Mutating an antibody Fv against a Holliday junction resolvase

A tryptophan sits on a loop of the target, its broad ring offering both a surface to lean against and a hydrogen-bond donor. The target is a Holliday junction resolvase from Nitrososphaerota, possibly a single domain of it, and the binder is an antibody Fv. Every structure and outcome here comes from computer prediction, with nothing measured at the bench.

Target sequence: MSYKRGRRLEYEVRDLFASRGWLVVRAAGSKPVDLVCIKGGQAVLVECKYNDRPSHEELEKLSEVSRVSGAKVLLAVRPKYGRLRILDPWTREEYALL

Starting design: VH: EVQLVQSGPELKKPGASVKVSCKASGYISKHDFINWVRQAPGQGLEWMGWILIYNLAITYADDFKGRFVFSLDTSVSTAYLQISSLKAEDTAVYYCERHYETSNWGQGTLVTVSS VL: DIQVTQSPSSLSASVGDRVTITCITSTDVMNYLNWYQQKPGKVPKLLISGASSLQPGVPSRFSGSGSGTDFTLTISSLQPEDVATYYCLQDWQAPWTFGQGTKVEIK

Backbone model:
């Protein structure tokens, strides 16, 4: 049940970024993250999370991915009874998808 | 275990400046926030803002934009709070707090501003 | 900004009583709601993180519950050493917001 909702979330996030003109690649095995989004020579890397907060280990992974890639890392969160939000993984400030 | 040791109490006149230090011992994760929290005499806790260790980004609460400056010297694992143009209403205990999965507080620094 | 309304502002109870303290947030904070205890003259101590996760070394008579915007700290059997001011904190988004505090006394 949560695995199926997690995969649906990845497709929802892909479609959101694509509707705003980003090229989106879903990473095999979710490595390094769930989605790689590219627009205008910039890349953002997106980790999807259904109704949960990232663990310490997950944040460590995201920080290493950010360091190695030099790209912005984002957290796409869908609460059980709420809307999709695209957030900074550490501060939870919303990312303005333009 | 992380311990935070703050500088001692300060007695200042209005218009002066003060710099409070907060030295961390033990391992500090780059995912940690170093927060500053104010508690005026007899009052509750008030969040002033943070430094995020990961990228050294600083965020201030609206009431603390201007005269309040956070900084971090990573070479000595010490965070600083500088308050310029001190006013009587700045009299309070100032805490530093390391925030992540757990919460570690400095012992607090009383800053008293009086003529 | 996320507003946090904590109630009551003070209470007085007998040893052994069940005590409840509530925090209501102006928006869903995704269980980013913490409870702190501050004894007189002492620094705040984290009791509960993530709405319901009891911190190591905290007595099991303390529990946190709630979700979304409504959160409760419960002391199942009040003890003399529980005399303190209790604060909730939302750490979902900046500016982080403390409740105004609840002063708990023994009558």
């Amino acid at each position: 049940m949560s695995y199926k909702r997690g995969r649906r979330l990845e497709y929802e996030v892909r479609d959101l970024f694509a509707s705003r003109g980003w090229l989106v690649v879903r990473a095999a095995g979710s490595k390094p993250v769930d989605l790689v989004c590219i627009k205008g020579g910039q890349a953002v890397l997106v980790e999807c999370k259904y109704n949960d907060r990232p663990s310490h280990e997950e944040l460590e992974k995201l920080s290493e991915v950010s360091r190695v890639s030099g790209a912005k890392v984002l957290l796409a969160v869908r609460p059980k009874y709420g809307r999709l939000r695209i957030l900074d993984p550490w501060t939870r400030e919303e990312y303005a998808l333009l | 275990e992380v311990q935070l040791v703050q500088s001692g109490p300060e007695l200042k006149k209005p218009g002066a400046s003060v710099k409070v230090s907060c030295k961390a011992s033990g391992y500090i994760s780059k995912h940690d926030f170093i927060n500053w929290v104010r508690q005026a005499p007899g009052q509750g806790l008030e969040w002033m803002g943070w430094i995020l260790i990961y990228n050294l980004a600083i965020t201030y609460a609206d009431d603390f934009k201007g005269r309040f400056v956070f900084s971090l010297d990573t070479s000595v694992s010490t965070a600083y709070l500088q308050i310029s143009s001190l006013k009587a209403e700045d009299t309070a205990v100032y805490y530093c707090e390391r925030h992540y999965e757990t919460s570690n507080w400095g012992q607090g620094t009383l800053v008293t501003v009086s003529s | 900004d996320i507003q946090v309304t904590q109630s009551p502002s003070s209470l007085s109870a007998s040893v052994g009583d069940r005590v409840t303290i509530t925090c209501i947030t102006s928006t869903d904070v995704m269980n980013y709601l913490n409870w702190y205890q501050q004894k007189p003259g002492k620094v705040p101590k984290l009791l509960i993180s993530g709405a319901s996760s009891l911190q190591p070394g905290v007595p099991s008579r303390f529990s946190g519950s709630g979700s979304g915007t409504d959160f409760t700290l419960t002391i199942s059997s009040l003890q003399p050493e529980d005399v303190a001011t209790y604060y909730c904190l939302q750490d979902w988004q900046a500016p982080w917001t403390f409740g105004q505090g609840t002063k708990v006394e023994i009558k």

Numbering runs sequentially along each chain, without an antibody numbering scheme. Binder residues are marked VH or VL, and unmarked residues, such as that tryptophan, Trp90, belong to the target. Each variant is built on and compared with the baseline, the best design so far.

1. Judge the variant combining VH Trp50His in CDR-H2 and VH Tyr100Leu in CDR-H3: does binding drop? Prediction: yes, it drops. The histidine gives up the tryptophan's contact with Thr91, and the leucine reaches His56 but no longer Leu59. Both side chains shrink, plausibly covering less of the target, but their effects cannot be separated.

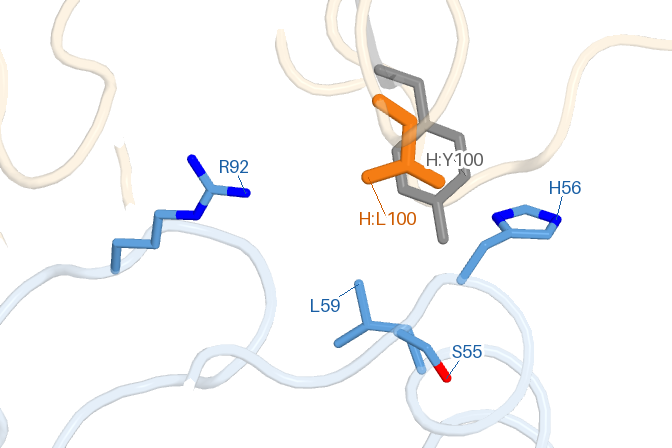
VH Tyr100Leu near His56 and Leu59, with the old side chain gray, the new one orange and target residues blue. In every panel, a dashed line is a polar contact in that particular model; only those that persist from model to model count as bonds in the text.

2. If we made VH Tyr54Phe in CDR-H2, would the binder lose grip? Prediction: yes, its grip would loosen. The ring still rests against Trp90 but loses Ser63, although VH His31 gains a hydrogen bond to that serine. Only a hydroxyl is removed, so the tyrosine's polar tip seems to suit this spot.

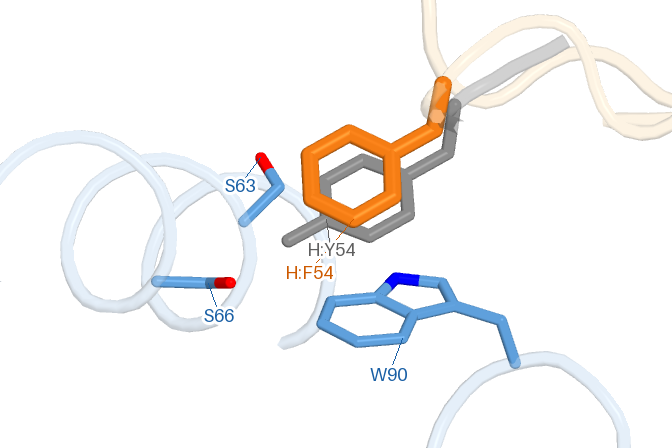
VH Tyr54Phe beside Ser63 and Trp90.

3. Briefly, what does VL Tyr32His in CDR-L1 do to binding? Prediction: it impairs it. Tyrosine lies against both Arg53 and Arg92, whereas histidine keeps only Arg53, and the binder shifts. Large aromatic rings pair well with arginine's flat, charged end, and the smaller ring probably cannot span both.

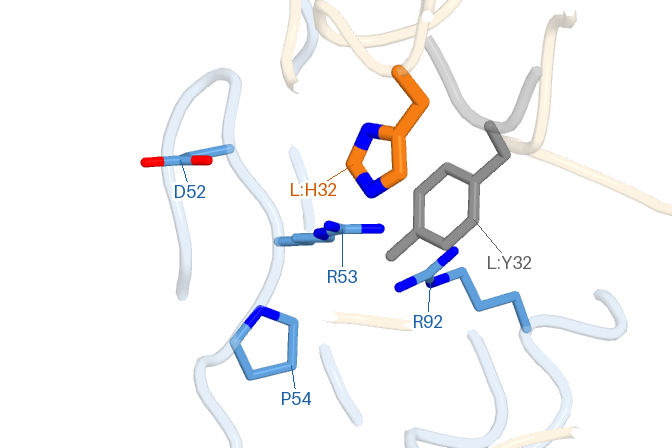
VL Tyr32His with Arg53 and Arg92.

4. Suppose we introduce VL Tyr32Glu instead: what happens to binding? Prediction: it decreases sharply. A negative charge might seem a natural partner for Arg53 and Arg92, yet no reliable bound structure emerges. There are no new contacts to read, but the result suggests that charge cannot replace the ring.

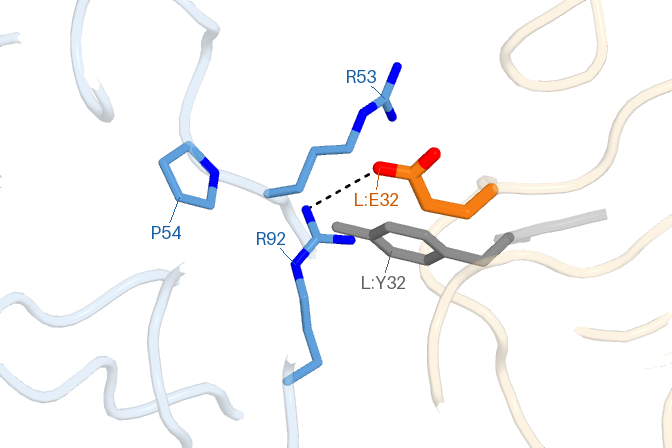
VL Tyr32Glu near Arg53, Pro54 and Arg92.

5. How does VL Met30Ile in CDR-L1 compare with the baseline in affinity? Prediction: it outperforms it. Methionine touches only Pro79, while isoleucine also meets Asn51 and Asp52, and neighboring VL Asn31 gains a hydrogen bond to Asp52. The shorter side chain may let the two loops settle together. This variant becomes the baseline.

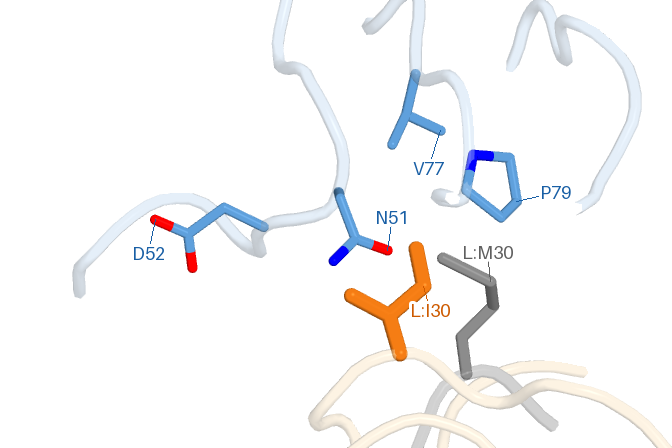
VL Met30Ile among Asn51, Asp52 and Pro79.

6. Judge VH Ile53Pro in CDR-H2: does binding drop? Prediction: no, it climbs. Neither side chain makes lasting contact with the target, but the binder repositions. VH Ser29 meets His56, VH Lys30 forms a salt bridge with Glu60, and VH His31 trades its packing against Ser63 and Trp90 for Leu59. Proline restricts the backbone, so it may act indirectly through loop shape. The mutation is carried forward.

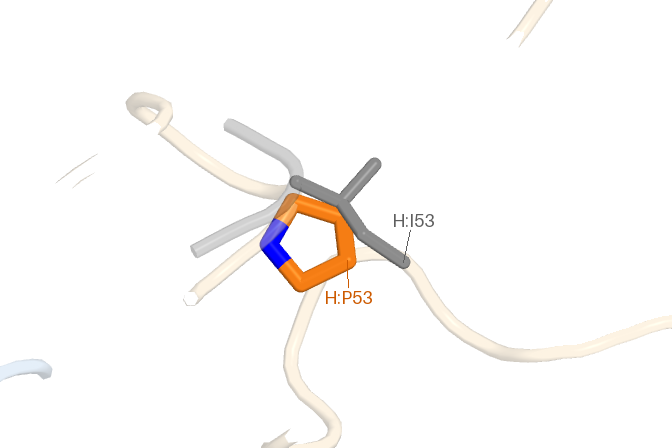
VH Ile53Pro, with the old binder laid onto the new pose and no target residue near enough to draw.

7. If we made VL Ile30Tyr, would the binder lose grip? Prediction: no, its grip would stay about the same. Tyrosine keeps Asn51 and Pro79 and adds a hydrogen bond to Arg85, while VL Asn31 loses one to the Asn51 backbone. Gains and losses may cancel, and isoleucine stays.

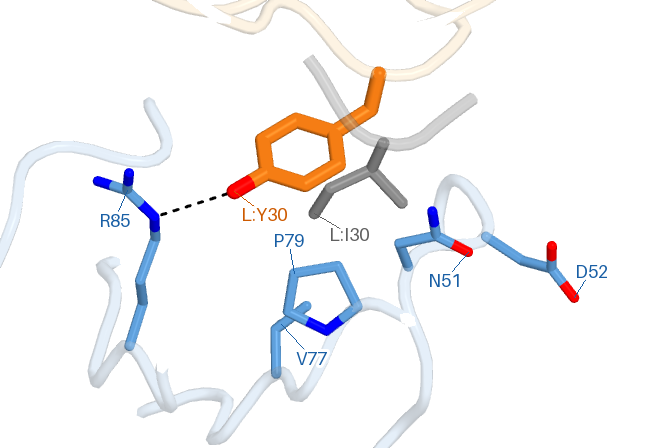
VL Ile30Tyr with Asn51, Pro79 and Arg85.

8. Briefly, what does VH Tyr100Glu do to binding? Prediction: it impairs it. In the current baseline, tyrosine lies along Arg53, Pro54, His56 and Leu59 and hydrogen-bonds to the Pro54 backbone. Glutamate exchanges all this for salt bridges with Arg53 and Arg92, which apparently do not repay the loss of a broad, close fit.

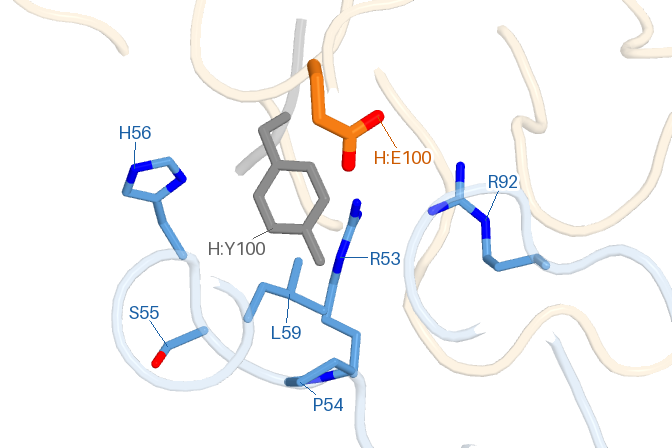
VH Tyr100Glu near Arg53, Pro54, His56, Leu59 and Arg92.

9. Suppose we introduce VH Lys30Gln in CDR-H1: what happens to binding? Prediction: it stays roughly put. The salt bridge to Glu60 becomes a hydrogen bond, and VH His31 loses its bond to Trp90. A neutral polar partner seems adequate for Glu60, but with no clear gain the baseline keeps lysine.

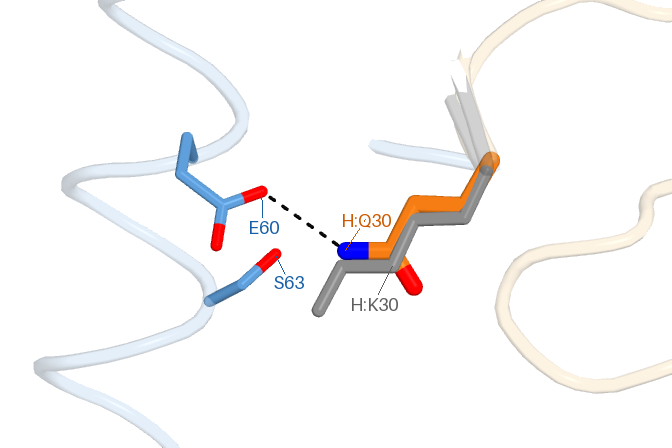
VH Lys30Gln beside Glu60 and Ser63.

10. How does VL Ile30Ser, together with VL Gly50Arg in CDR-L2, compare with the baseline in affinity? Prediction: it outperforms it. Serine keeps Pro79 and hydrogen-bonds to Asn51. Where glycine only grazes Arg53, arginine lies against it and forms a salt bridge with Asp52. Both mutations look suited to this polar loop, and neither can be credited alone. Both enter the baseline.

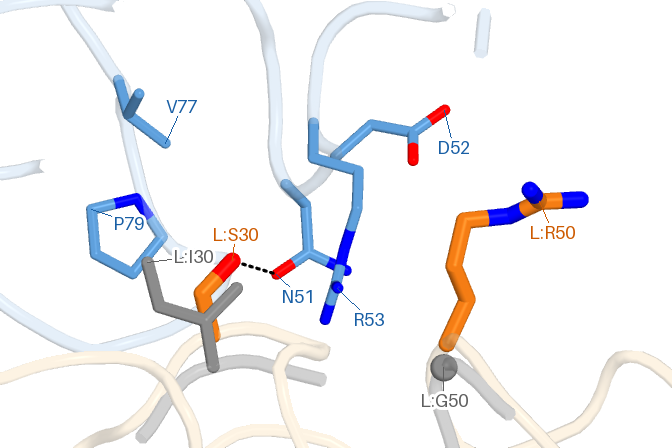
VL Ile30Ser and VL Gly50Arg with Asn51, Asp52, Arg53 and Pro79.

11. Judge VH Tyr100Thr combined with VL Arg50Lys: does binding drop? Prediction: yes, it drops steeply. Threonine holds none of the tyrosine's contacts from Arg53 to Leu59. Lysine still touches Arg53 but loses the Asp52 salt bridge despite keeping the positive charge. Either loss could matter, and this variant cannot apportion them.

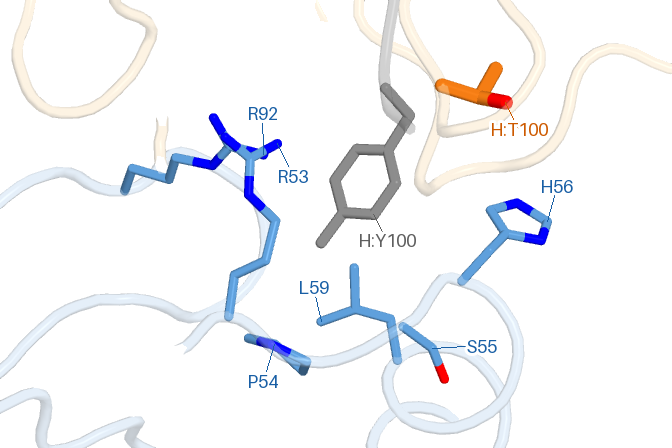
VH Tyr100Thr near Arg53, Pro54, Ser55, His56 and Leu59.

12. If we made VL Tyr32Asp, would the binder lose grip? Prediction: yes, its grip would loosen. Aspartate gains a salt bridge with Arg53 but gives up the tyrosine's contacts with Asp52 and Arg92, including a hydrogen bond to the Asp52 backbone. As with histidine and glutamate, the likely cost is the missing large ring.

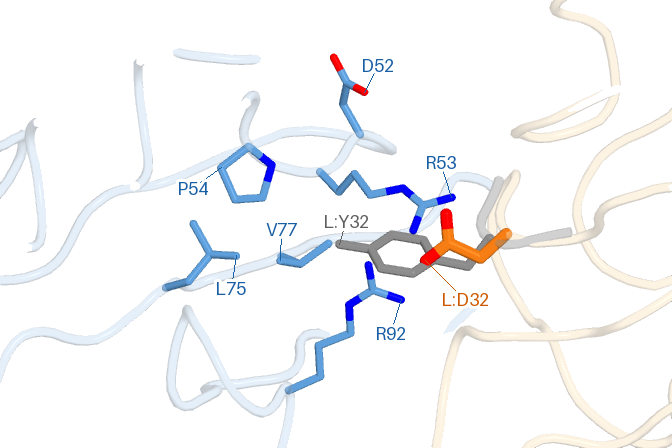
VL Tyr32Asp with Asp52, Arg53 and Arg92.

13. Briefly, what do VH His31Thr in CDR-H1 and VL Asp91Arg in CDR-L3 together do to binding? Prediction: they impair it severely, leaving no trustworthy complex. The histidine touches Leu59 and hydrogen-bonds to Glu60 and Trp90, a span threonine may not cover. The aspartate forms salt bridges with Arg53 and Arg92, which could repel an arginine. Either mutation might be responsible.

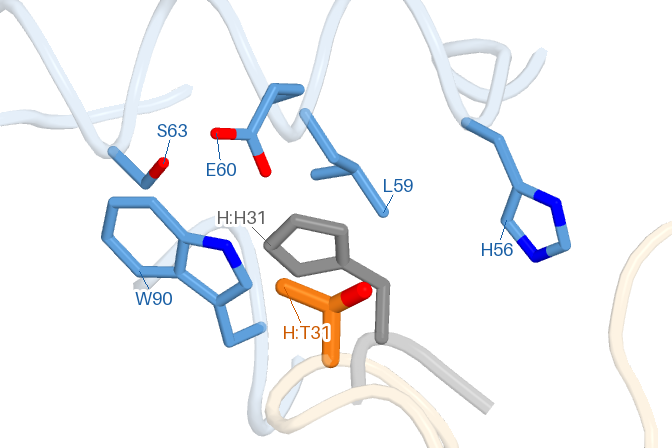
VH His31Thr near Leu59, Glu60 and Trp90, with the variant laid onto the earlier design's pose.

14. Suppose we introduce VL Gln93Glu in CDR-L3: what happens to binding? Prediction: it is essentially unchanged. Both side chains merely brush Arg85, and no salt bridge forms. An opposite charge nearby seems to offer little without close contact, and glutamine stays.

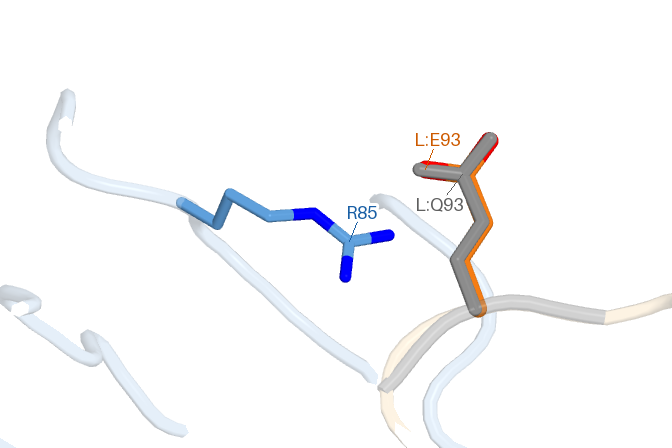
VL Gln93Glu near Arg85.

15. How does VL Ser30Tyr with VL Asp91Trp compare with the baseline in affinity? Prediction: it falls far short. Tyrosine keeps Pro79 but loses the hydrogen bond to Asn51. Tryptophan keeps a backbone hydrogen bond to Arg92 but forfeits the salt bridges. Since tyrosine is tolerated at VL 30 in variant 7, suspicion falls on the lost aspartate, though that earlier baseline differs.

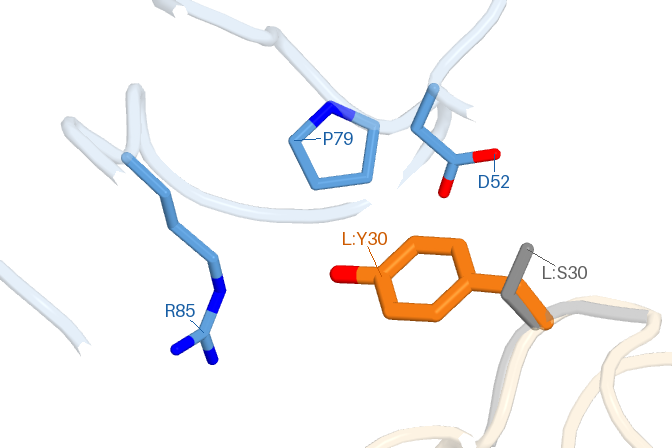
VL Ser30Tyr near Asp52, Pro79 and Arg85, with the old binder laid onto the new pose.

16. Judge VH Ser29His combined with VH Asp32Asn, both in CDR-H1: does binding drop? Prediction: yes, drastically, and the binder cannot be placed with confidence. In the baseline, the serine touches His56 and the aspartate hydrogen-bonds to it. Added bulk or lost charge could disturb that fit, but the contacts cannot say which.

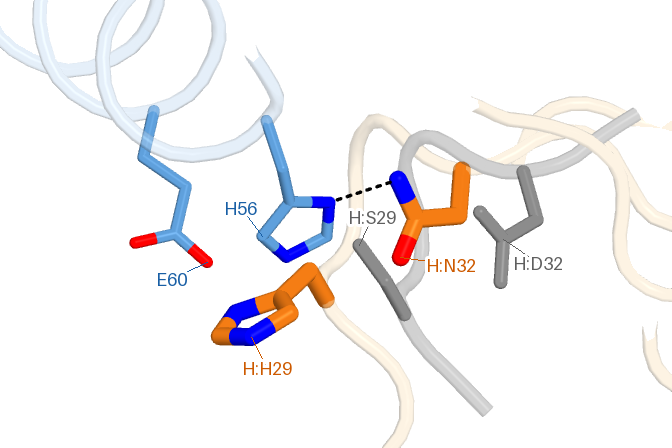
VH Ser29His and VH Asp32Asn near His56 and Glu60.

17. If we made VH Leu52Ile in CDR-H2, would the binder lose grip? Prediction: no, it would hold about as well. Both isomers rest against Trp90, whose ring seems to accept either hydrophobic shape. The baseline retains leucine.

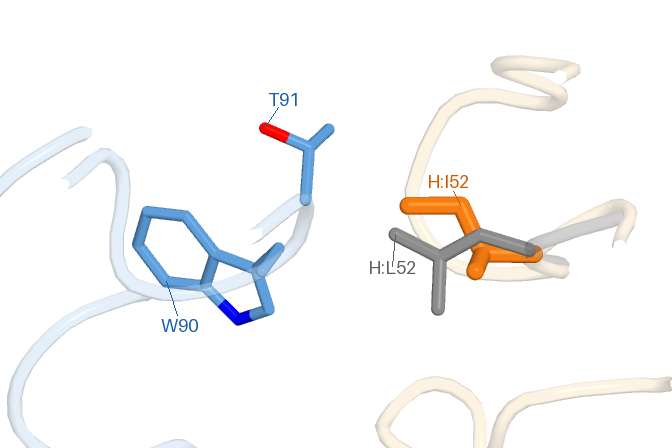
VH Leu52Ile beside Trp90 and Thr91.

18. Briefly, what do VH Tyr100Ile and VL Arg50Tyr together do to binding? Prediction: they impair it greatly, and no dependable binding arrangement is found. The pair removes the ring lying along Arg53 to Leu59 and the charge paired with Asp52. As in variant 11, which alters the same positions, the blame cannot be divided.

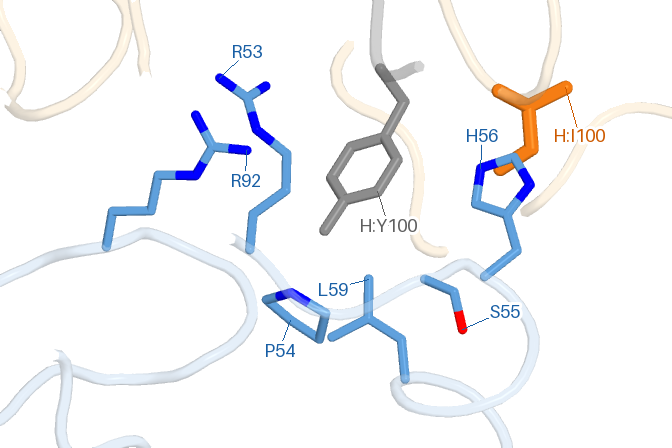
VH Tyr100Ile near Arg53, Pro54, His56 and Leu59, with the variant laid onto the earlier design's pose.

The best design overall is variant 10, which differs from the start by VH Ile53Pro, VL Met30Ser and VL Gly50Arg. It is predicted to bind far better than the starting design, with a confidently modelled interface.

Final design: VH: EVQLVQSGPELKKPGASVKVSCKASGYISKHDFINWVRQAPGQGLEWMGWILPYNLAITYADDFKGRFVFSLDTSVSTAYLQISSLKAEDTAVYYCERHYETSNWGQGTLVTVSS VL: DIQVTQSPSSLSASVGDRVTITCITSTDVSNYLNWYQQKPGKVPKLLISRASSLQPGVPSRFSGSGSGTDFTLTISSLQPEDVATYYCLQDWQAPWTFGQGTKVEIK

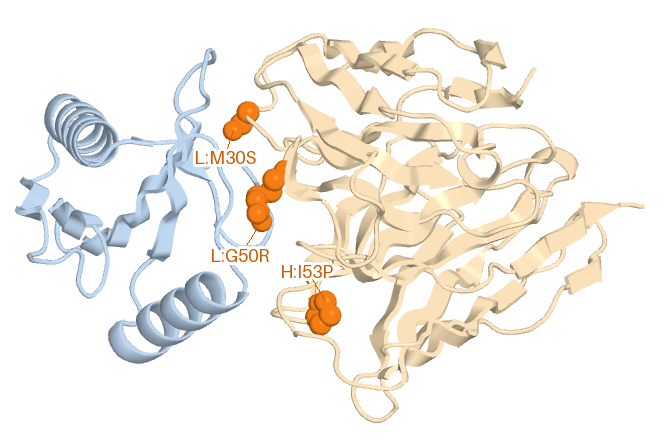
The whole final complex, with the target pale blue, the binder pale orange and side chains that differ from the start as orange spheres.

What, then, does this target want? The predictions favor tyrosine at VH 100 along the stretch from Arg53 to Leu59, at VL 32 against Arg53 and Arg92, and at VH 54 by Ser63 and Trp90. Leucine or isoleucine at VH 52 suits Trp90, lysine or glutamine at VH 30 suits Glu60, and proline at VH 53 appears to help indirectly.

On evidence from paired mutations only, they also favor VL Ser30 with VL Arg50 at Asn51 and Asp52, VL Asp91 for the arginine pair, VH His31 at Glu60 and Trp90, VH Ser29 and VH Asp32 at His56, and VH Trp50 at Thr91. They argue against shrinking the contacting tyrosines or trading them for acids, even where a new salt bridge forms.